User: The target is Cystatin-B from Clupeocephala, an inhibitor of cysteine proteases. Its sequence is: MLCGGTSQAKEADQEIQQLCDSMKPHAEQKAGKTYDVFTARSYKTQVVAGTNYFIKVHVGGDDHVHLRVHKQLPCNGGETSLSAMQQSKTHHDPIEFF

The starting binder is a nanobody: QVQLVESGGGLVQAGGSLRLSCTASGRSISHYDFAWFRQAPGKEREFLATVLGATGGTYYMDSVKGRFTISRDKGKNTVYLQMDSLKPEDTAVYYCTADSLISIGGRYWGQGTQVTVSS

This is the structural model for those sequences.
């Protein structure tokens, strides 16, 4: 059985926060608003052609967003992009595939 | 910043084997995707193999699949390229790379190590 390759949720570290900071303008464009708080909490990864990161990001109060960030294989340039976003999450909402 | 140092190159007879090493210093390699490239004289640089930092997944170009194996040792911050059944056309400078999570300016290159395969 091939289970998509997602990992158990891990706590965000400084490198995940830096990734989120680089995605913030793109997240704001998708959400149609600006965020004063944009703190990565946790994430999961998924094996694809490259890697999908699914990141829970705190955006103030109990409000969270979940980001899907794709990192290309090195042969394809190795760049990252924000491919999808879910809004109106809480800190208790589990990270799920989307 | 990450610094990458390749080693293990040299002269080998066709059909032989070599193991290249790429040691990373400066930062933990857990989020970096590592790859090996090579460049023969007068040819473009060519991607060979990768090992993904987050998942451990591997991917190989068809030209080396089955002969080369990429692996890593997190405890030594080292990535390896095991090269078996070497051919004269494998003669090249071999480079290790590391791709960080941040897309802007995120790829690091080693200095390269020469591999020469004699017939």
């Amino acid at each position: 059985m091939l289970c998509g390759g997602t990992s158990q949720a891990k706590e965000a570290d400084q490198e995940i926060q830096q990734l989120c900071d680089s995605m913030k303008p793109h997240a704001e464009q998708k959400a149609g608003k600006t965020y004063d708080v944009f703190t990565a909490r946790s994430y999961k990864t998924q094996v694809v052609a490259g890697t999908n990161y699914f990141i829970k990001v705190h955006v103030g109060g109990d409000d969270h967003v979940h980001l899907r960030v794709h990192k290309q294989l090195p042969c394809n340039g190795g760049e990252t992009s924000l491919s999808a976003m879910q809004q109106s999450k809480t800190h208790h909402d589990p990270i799920e595939f989307f | 910043q990450v610094q990458l140092v390749e080693s293990g190159g040299g002269l080998v007879q066709a059909g032989g084997s070599l193991r290249l090493s790429c040691t990373a210093s400066g930062r933990s390699i857990s989020h970096y995707d590592f790859a090996w490239f090579r460049q023969a004289p007068g040819k473009e640089r060519e991607f060979l193999a990768t090992v993904l930092g987050a998942t451990g997944g591997t991917y190989y170009m068809d030209s080396v699949k089955g002969r080369f194996t990429i692996s890593r040792d997190k405890g030594k911050n080292t990535v390896y390229l095991q090269m078996d059944s070497l051919k004269p056309e494998d003669t090249a400078v071999y480079y290790c790379t590391a791709d960080s999570l941040i897309s802007i300016g995120g790829r690091y290159w080693g200095q390269g190590t020469q591999v020469t395969v004699s017939s």

Where is the site?

Model: It spans a target helix bearing E15, I16, Q18 and L19, strands bearing T45, V47, Y53 and K71, and a loop bearing L73, P74 and C75. Numbering is sequential along each chain, with no antibody scheme, and replacements are always in the binder. All structures and binding outcomes here come from a prediction model, not from measurement.

User: What does S28N in CDR1 do alongside D99Q in CDR3?

Model: Predicted affinity decreases sharply. Binder S28 has no lasting contact, while D99 hydrogen-bonds to target K71 through its backbone. Glutamine could do that too, yet the model cannot place this design with confidence, and the contacts do not say why.

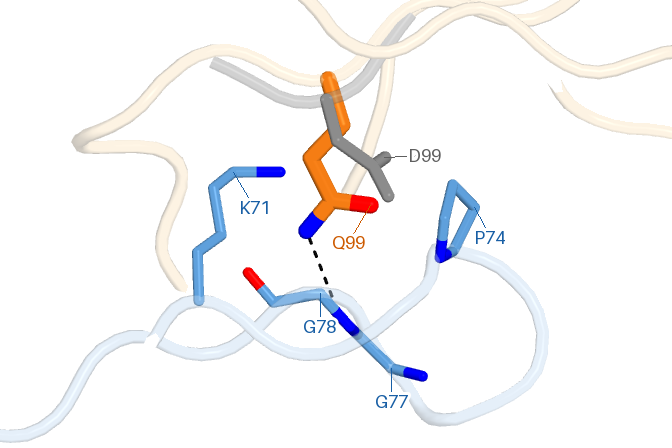
D99Q near target K71 and P74, with the old side chain gray, the new one orange and target residues blue. In every panel, a dashed line is a polar contact in that particular model; the text follows the consensus of the predictions, so the two can differ.

User: What about S103Y and R107K in CDR3?

Model: Computed binding goes down. Tyrosine reaches target E79, where serine had no stable partner, and lysine keeps arginine's hydrogen bond to the backbone of target P74. Binder L52 loses target G50, however, so an added contact need not be a net gain.

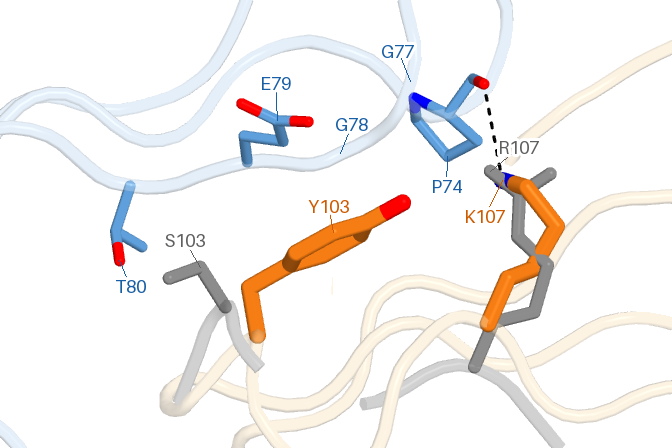
R107K and S103Y near target P74 and E79.

User: And H31I in CDR1 with R107W?

Model: This design is far less likely to bind, by the model, and has no reliable pose. Binder H31 hydrogen-bonds to target D13 and rests against E15 and I16. Isoleucine's side chain cannot make that bond, though the bulky tryptophan could also be responsible.

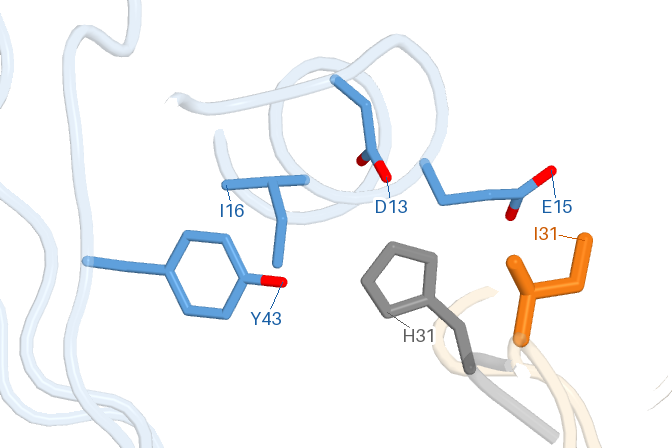
H31I near target D13, E15 and I16.

User: How do D99E and S100A in CDR3 fare?

Model: They are expected to hurt badly, leaving the pose uncertain. Binder D99 bonds to target K71, which S100 only grazes. Both changes are chemically modest, so this stretch may be sensitive to shape.

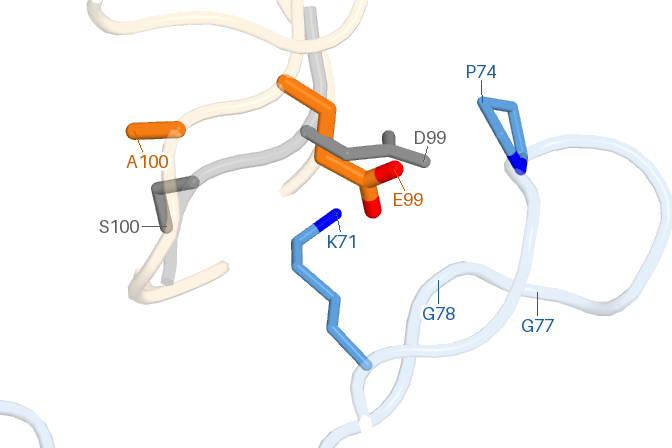
D99E and S100A near target K71 and P74.

User: What of I29N in CDR1 and Y59H in CDR2?

Model: Predicted affinity increases, making this the best design so far. Neither residue at 29 holds a steady contact, and histidine lies against target L73 as tyrosine did. Binder R27 gains a hydrogen bond to target Q14 and H31 reaches target Y43, although L101 leaves target K71. CDR1 may be settling differently.

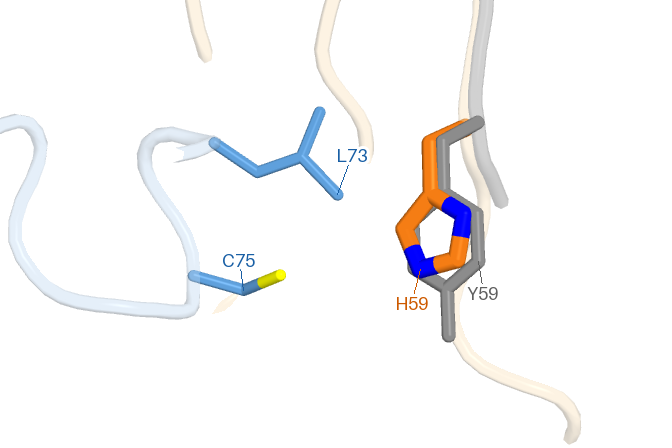
Y59H near target L73 and C75.

User: Building on that, what about D33S in CDR1, A54M in CDR2, D99Y and R107L?

Model: Computed binding drops steeply, with no dependable pose. Serine cannot keep binder D33's salt bridge to target K71, and methionine may crowd target T45, which alanine touches. Arginine's bond to target P74 is also given up, so the cause is unclear.

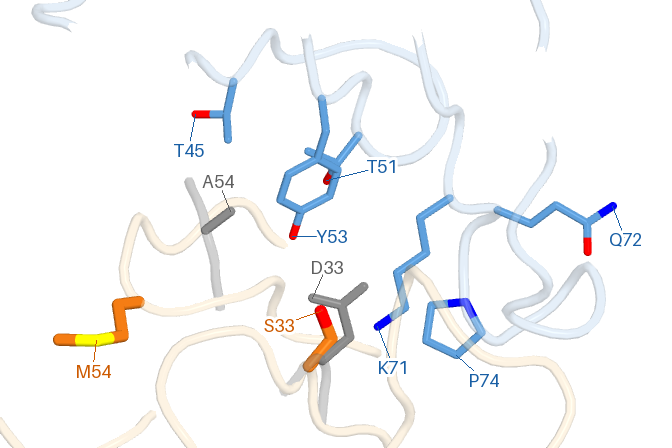
A54M and D33S laid onto the earlier design's pose, near target T45 and K71.

User: What do L101T and S103D in CDR3 do?

Model: Predicted affinity decreases greatly. Binder L101 nestles among target E15, I16, L19 and Y53, whereas the smaller, more polar threonine reaches only L19 and Y53. Aspartate loses serine's faint contacts around target E79, which may repel it.

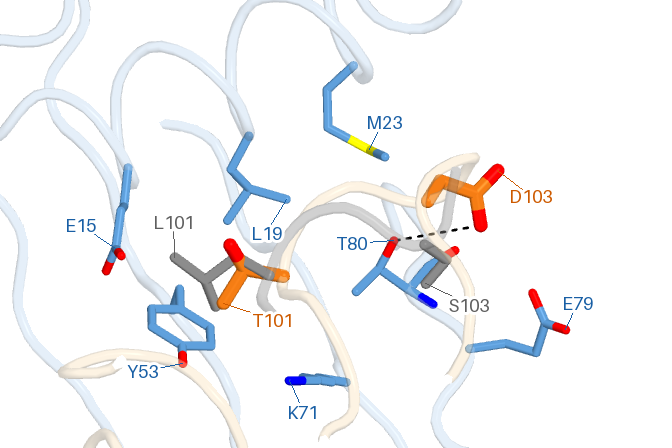
L101T and S103D near target L19, Y53 and E79.

User: And G57A in CDR2 with S100G?

Model: The pair is expected to help, and it carries forward. Alanine's methyl group meets target V47, where glycine had no steady contact. Position 100 keeps a backbone hydrogen bond to target K71, and binder H31 gains one. Glycine's flexibility may ease the fit around that lysine.

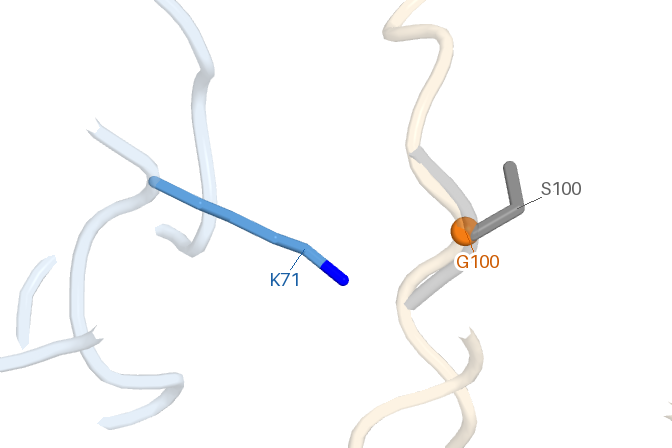
S100G near target K71.

User: What happens with S28T in CDR1 and D99M, G105D and R107P in CDR3?

Model: Binding becomes more likely, by the model, so this is now the best design so far. Methionine keeps the backbone bond to target K71 and adds nonpolar contact with target P74. That may offset proline's loss of arginine's hold on P74 and the loss of binder H31's bond to K71. Positions 28 and 105 stay out of steady contact, and no single replacement can be credited.

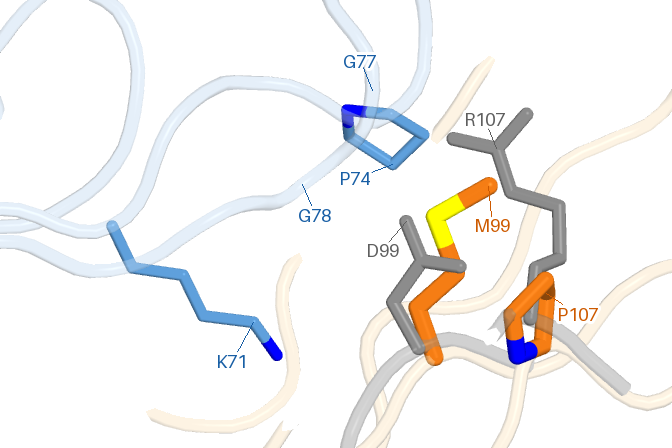
D99M and R107P near target K71 and P74.

User: From there, what about L101N and S103W?

Model: Computed binding goes down a long way. Asparagine trades leucine's packing on target E15, I16, L19 and Y53 for a hydrogen bond to target S22, while tryptophan leans on target E79. Binder G100 also loses its bond to target K71. A polar contact seems poor compensation for nonpolar packing here.

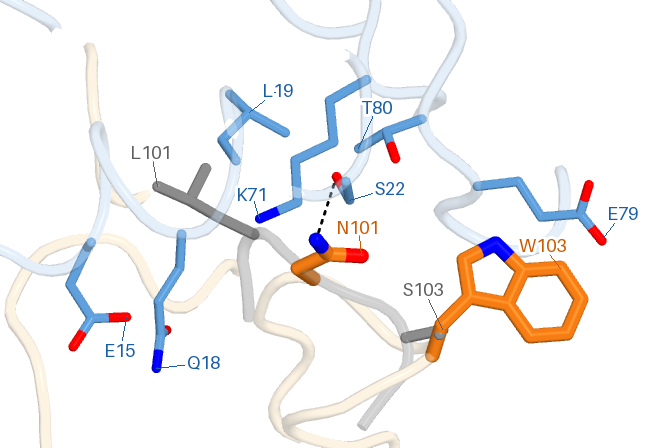
L101N and S103W near target L19, S22 and E79.

User: And D33S with T55E in CDR2?

Model: Expect a large decrease in predicted affinity. Glutamate keeps threonine's contact with target V47 and adds a hydrogen bond to target T45. Serine, however, gives up the salt bridge to target K71 and merely brushes P74, which is the likelier cost.

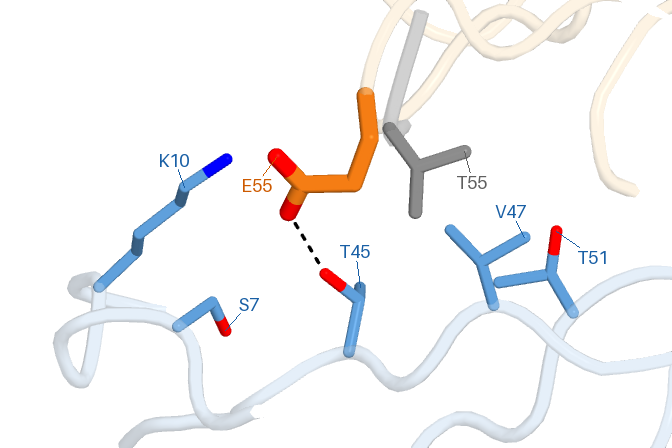
T55E near target T45 and V47.

User: How about H31L and L101I, with T50R and L52Y in CDR2?

Model: The design is much less likely to bind, by the model, which cannot settle on a pose. Binder T50 sits against target P74, and L52 against target G50 and L73, so larger residues may not fit. Leucine at 31 forfeits the bond to target D13, and isoleucine at 101 branches differently beside the helix.

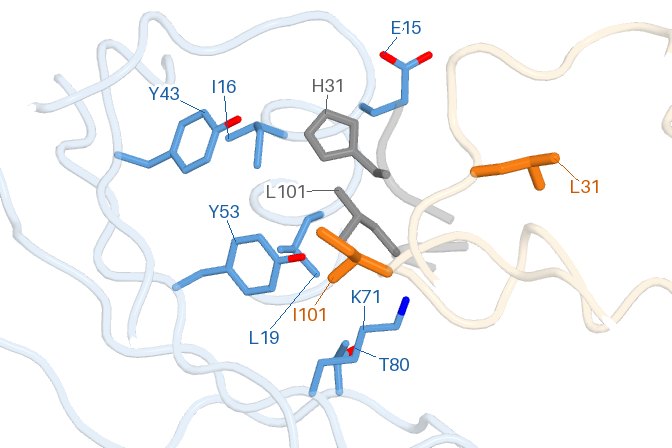
L101I and H31L laid onto the earlier design's pose, near target E15, I16 and L19.

User: What do N29I and, in CDR3, I102V do?

Model: They are expected to hurt considerably. Binder N29 now touches target E15, and isoleucine loses that contact. Valine still meets target Q18 and L19, so the contacts only partly explain a drop this large.

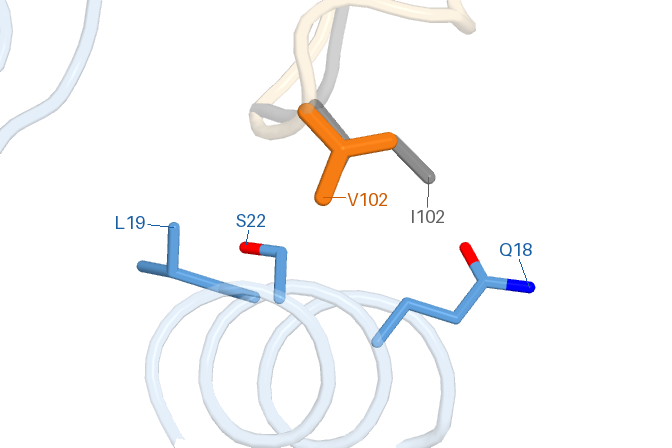
I102V near target Q18 and L19.

User: And L52M with A54V in CDR2?

Model: Predicted affinity decreases. Methionine keeps target L73 but exchanges G50 for P74, while valine touches target T45 and Y53 as alanine does. Both remain nonpolar, suggesting that shape matters here.

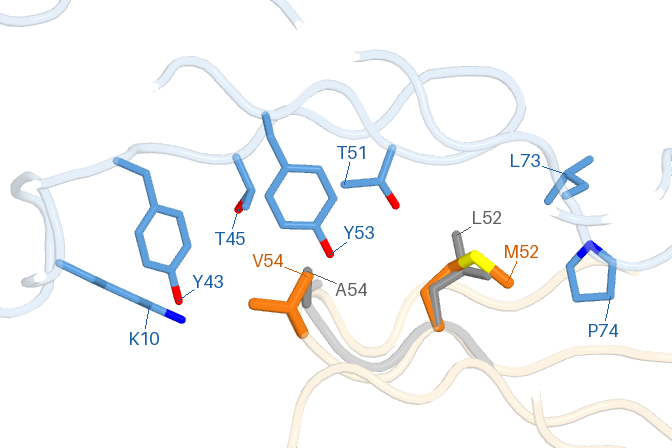
A54V and L52M near target T45, Y53 and L73.

User: What about N29Y, T50D, L52Y and I102L?

Model: Computed binding falls heavily, and no trustworthy pose emerges. Aspartate would put a charge against nonpolar target P74, and tyrosine at 52 adds bulk beside target L73. Positions 29 and 102 both touch the target helix, so any of these could contribute.

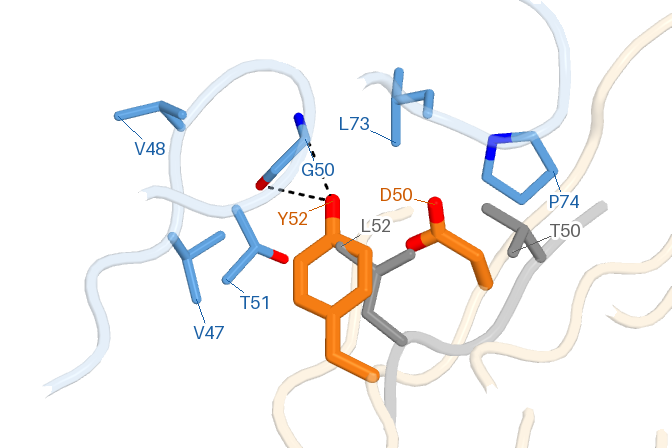
L52Y and T50D near target G50, L73 and P74.

User: How do A35Y in CDR1 and L101Y fare?

Model: Binding is far less likely, by the model. Tyrosine at 35 adds target L73 to alanine's contact with P74, but tyrosine at 101 loses target L19 and Y53. The nanobody shifts, and binder H31 loses its packing on target D13 and I16. The rings probably need more room than the original pose allows.

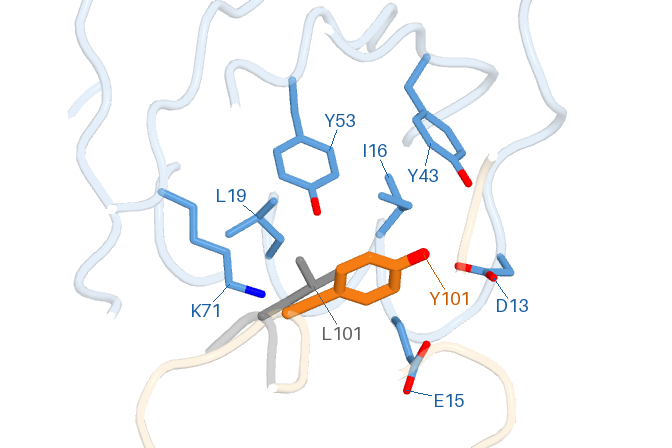
L101Y near target E15, I16, L19 and Y53.

User: And T50Q with L52F?

Model: Predicted affinity decreases markedly, and the placement is uncertain. Both replacements enlarge side chains that already rest against target P74 or L73, again suggesting limited space.

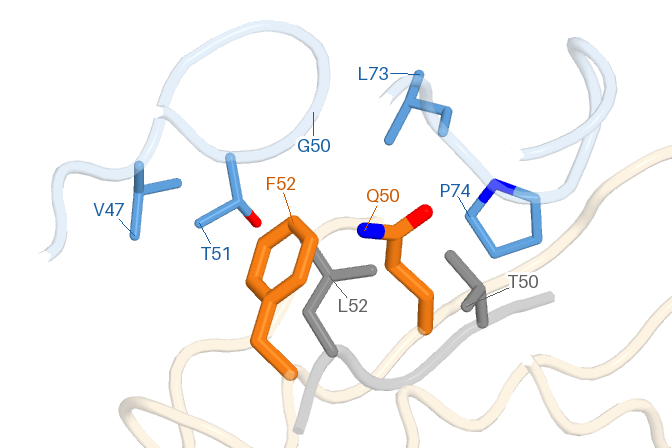
L52F and T50Q near target L73 and P74.

User: What about N29L with I102V?

Model: Computed binding goes down, though less than with N29I and I102V. Leucine loses asparagine's contact with target E15, and valine keeps target Q18 but not L19. Binder S30 gains a hydrogen bond to E15, which may soften the loss. These two designs differ only at 29, so leucine appears better tolerated there than isoleucine.

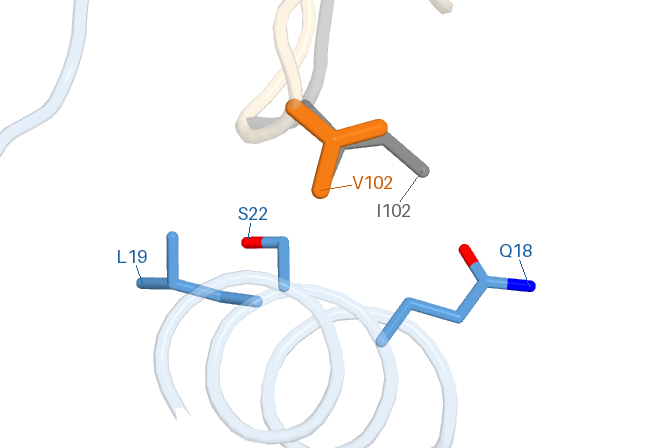
I102V near target Q18 and L19.

User: And G100Y with I102Q in CDR3?

Model: These are expected to hurt severely. Tyrosine loses glycine's backbone bond to target K71, and binder M99 loses its own. Glutamine only skims target Q18 and L19, where isoleucine fits closely. Bulk at 100 and polarity at 102 may both be costly.

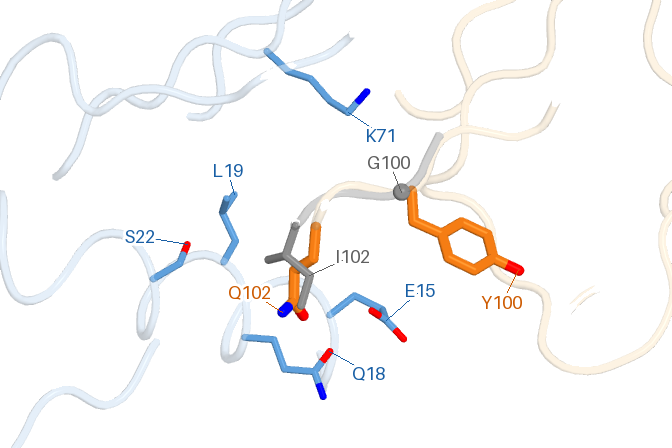
I102Q and G100Y near target Q18, L19 and K71.

User: Which design is best overall?

Model: The one carrying S28T, I29N, G57A, Y59H, D99M, S100G, G105D and R107P. Its predicted binding is far better than the start's, and the model is confident in its interface. Its sequence is: QVQLVESGGGLVQAGGSLRLSCTASGRTNSHYDFAWFRQAPGKEREFLATVLGATGATHYMDSVKGRFTISRDKGKNTVYLQMDSLKPEDTAVYYCTAMGLISIDGPYWGQGTQVTVSS

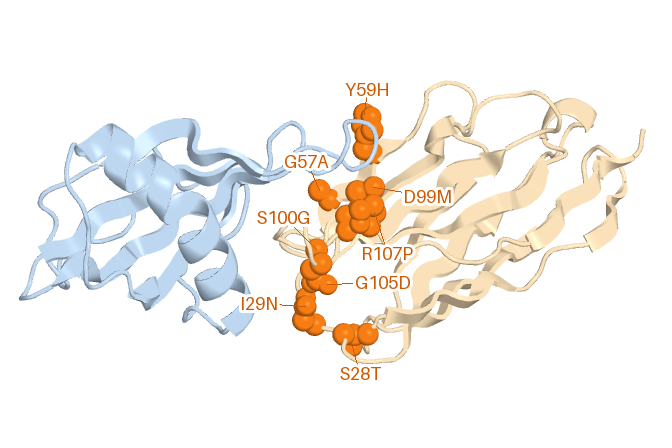
The final complex, with the target pale blue, the binder pale orange and side chains that differ from the start as orange spheres.

User: What does this target want from a binder?

Model: Replacements came in groups, so individual preferences are inferences. At target K71, the predictions favor an acidic partner, binder D33, plus backbone hydrogen bonds from M99 and a flexible G100. Along the target helix they favor medium-sized nonpolar side chains, L101 and I102, with polar H31 bonding to target D13 and N29 beside E15.

Around target L73, P74 and C75, they favor the close fit of binder A35, F47, T50, L52, H59 and M99. Small binder residues A54, T55 and A57 suit the strand surface at target T45, V47 and Y53.

The predictions argue against removing the charge at binder position 33, enlarging or charging 50, putting rings at 52, 100 or 101, and trading nonpolar packing at 101 or 102 for polar groups.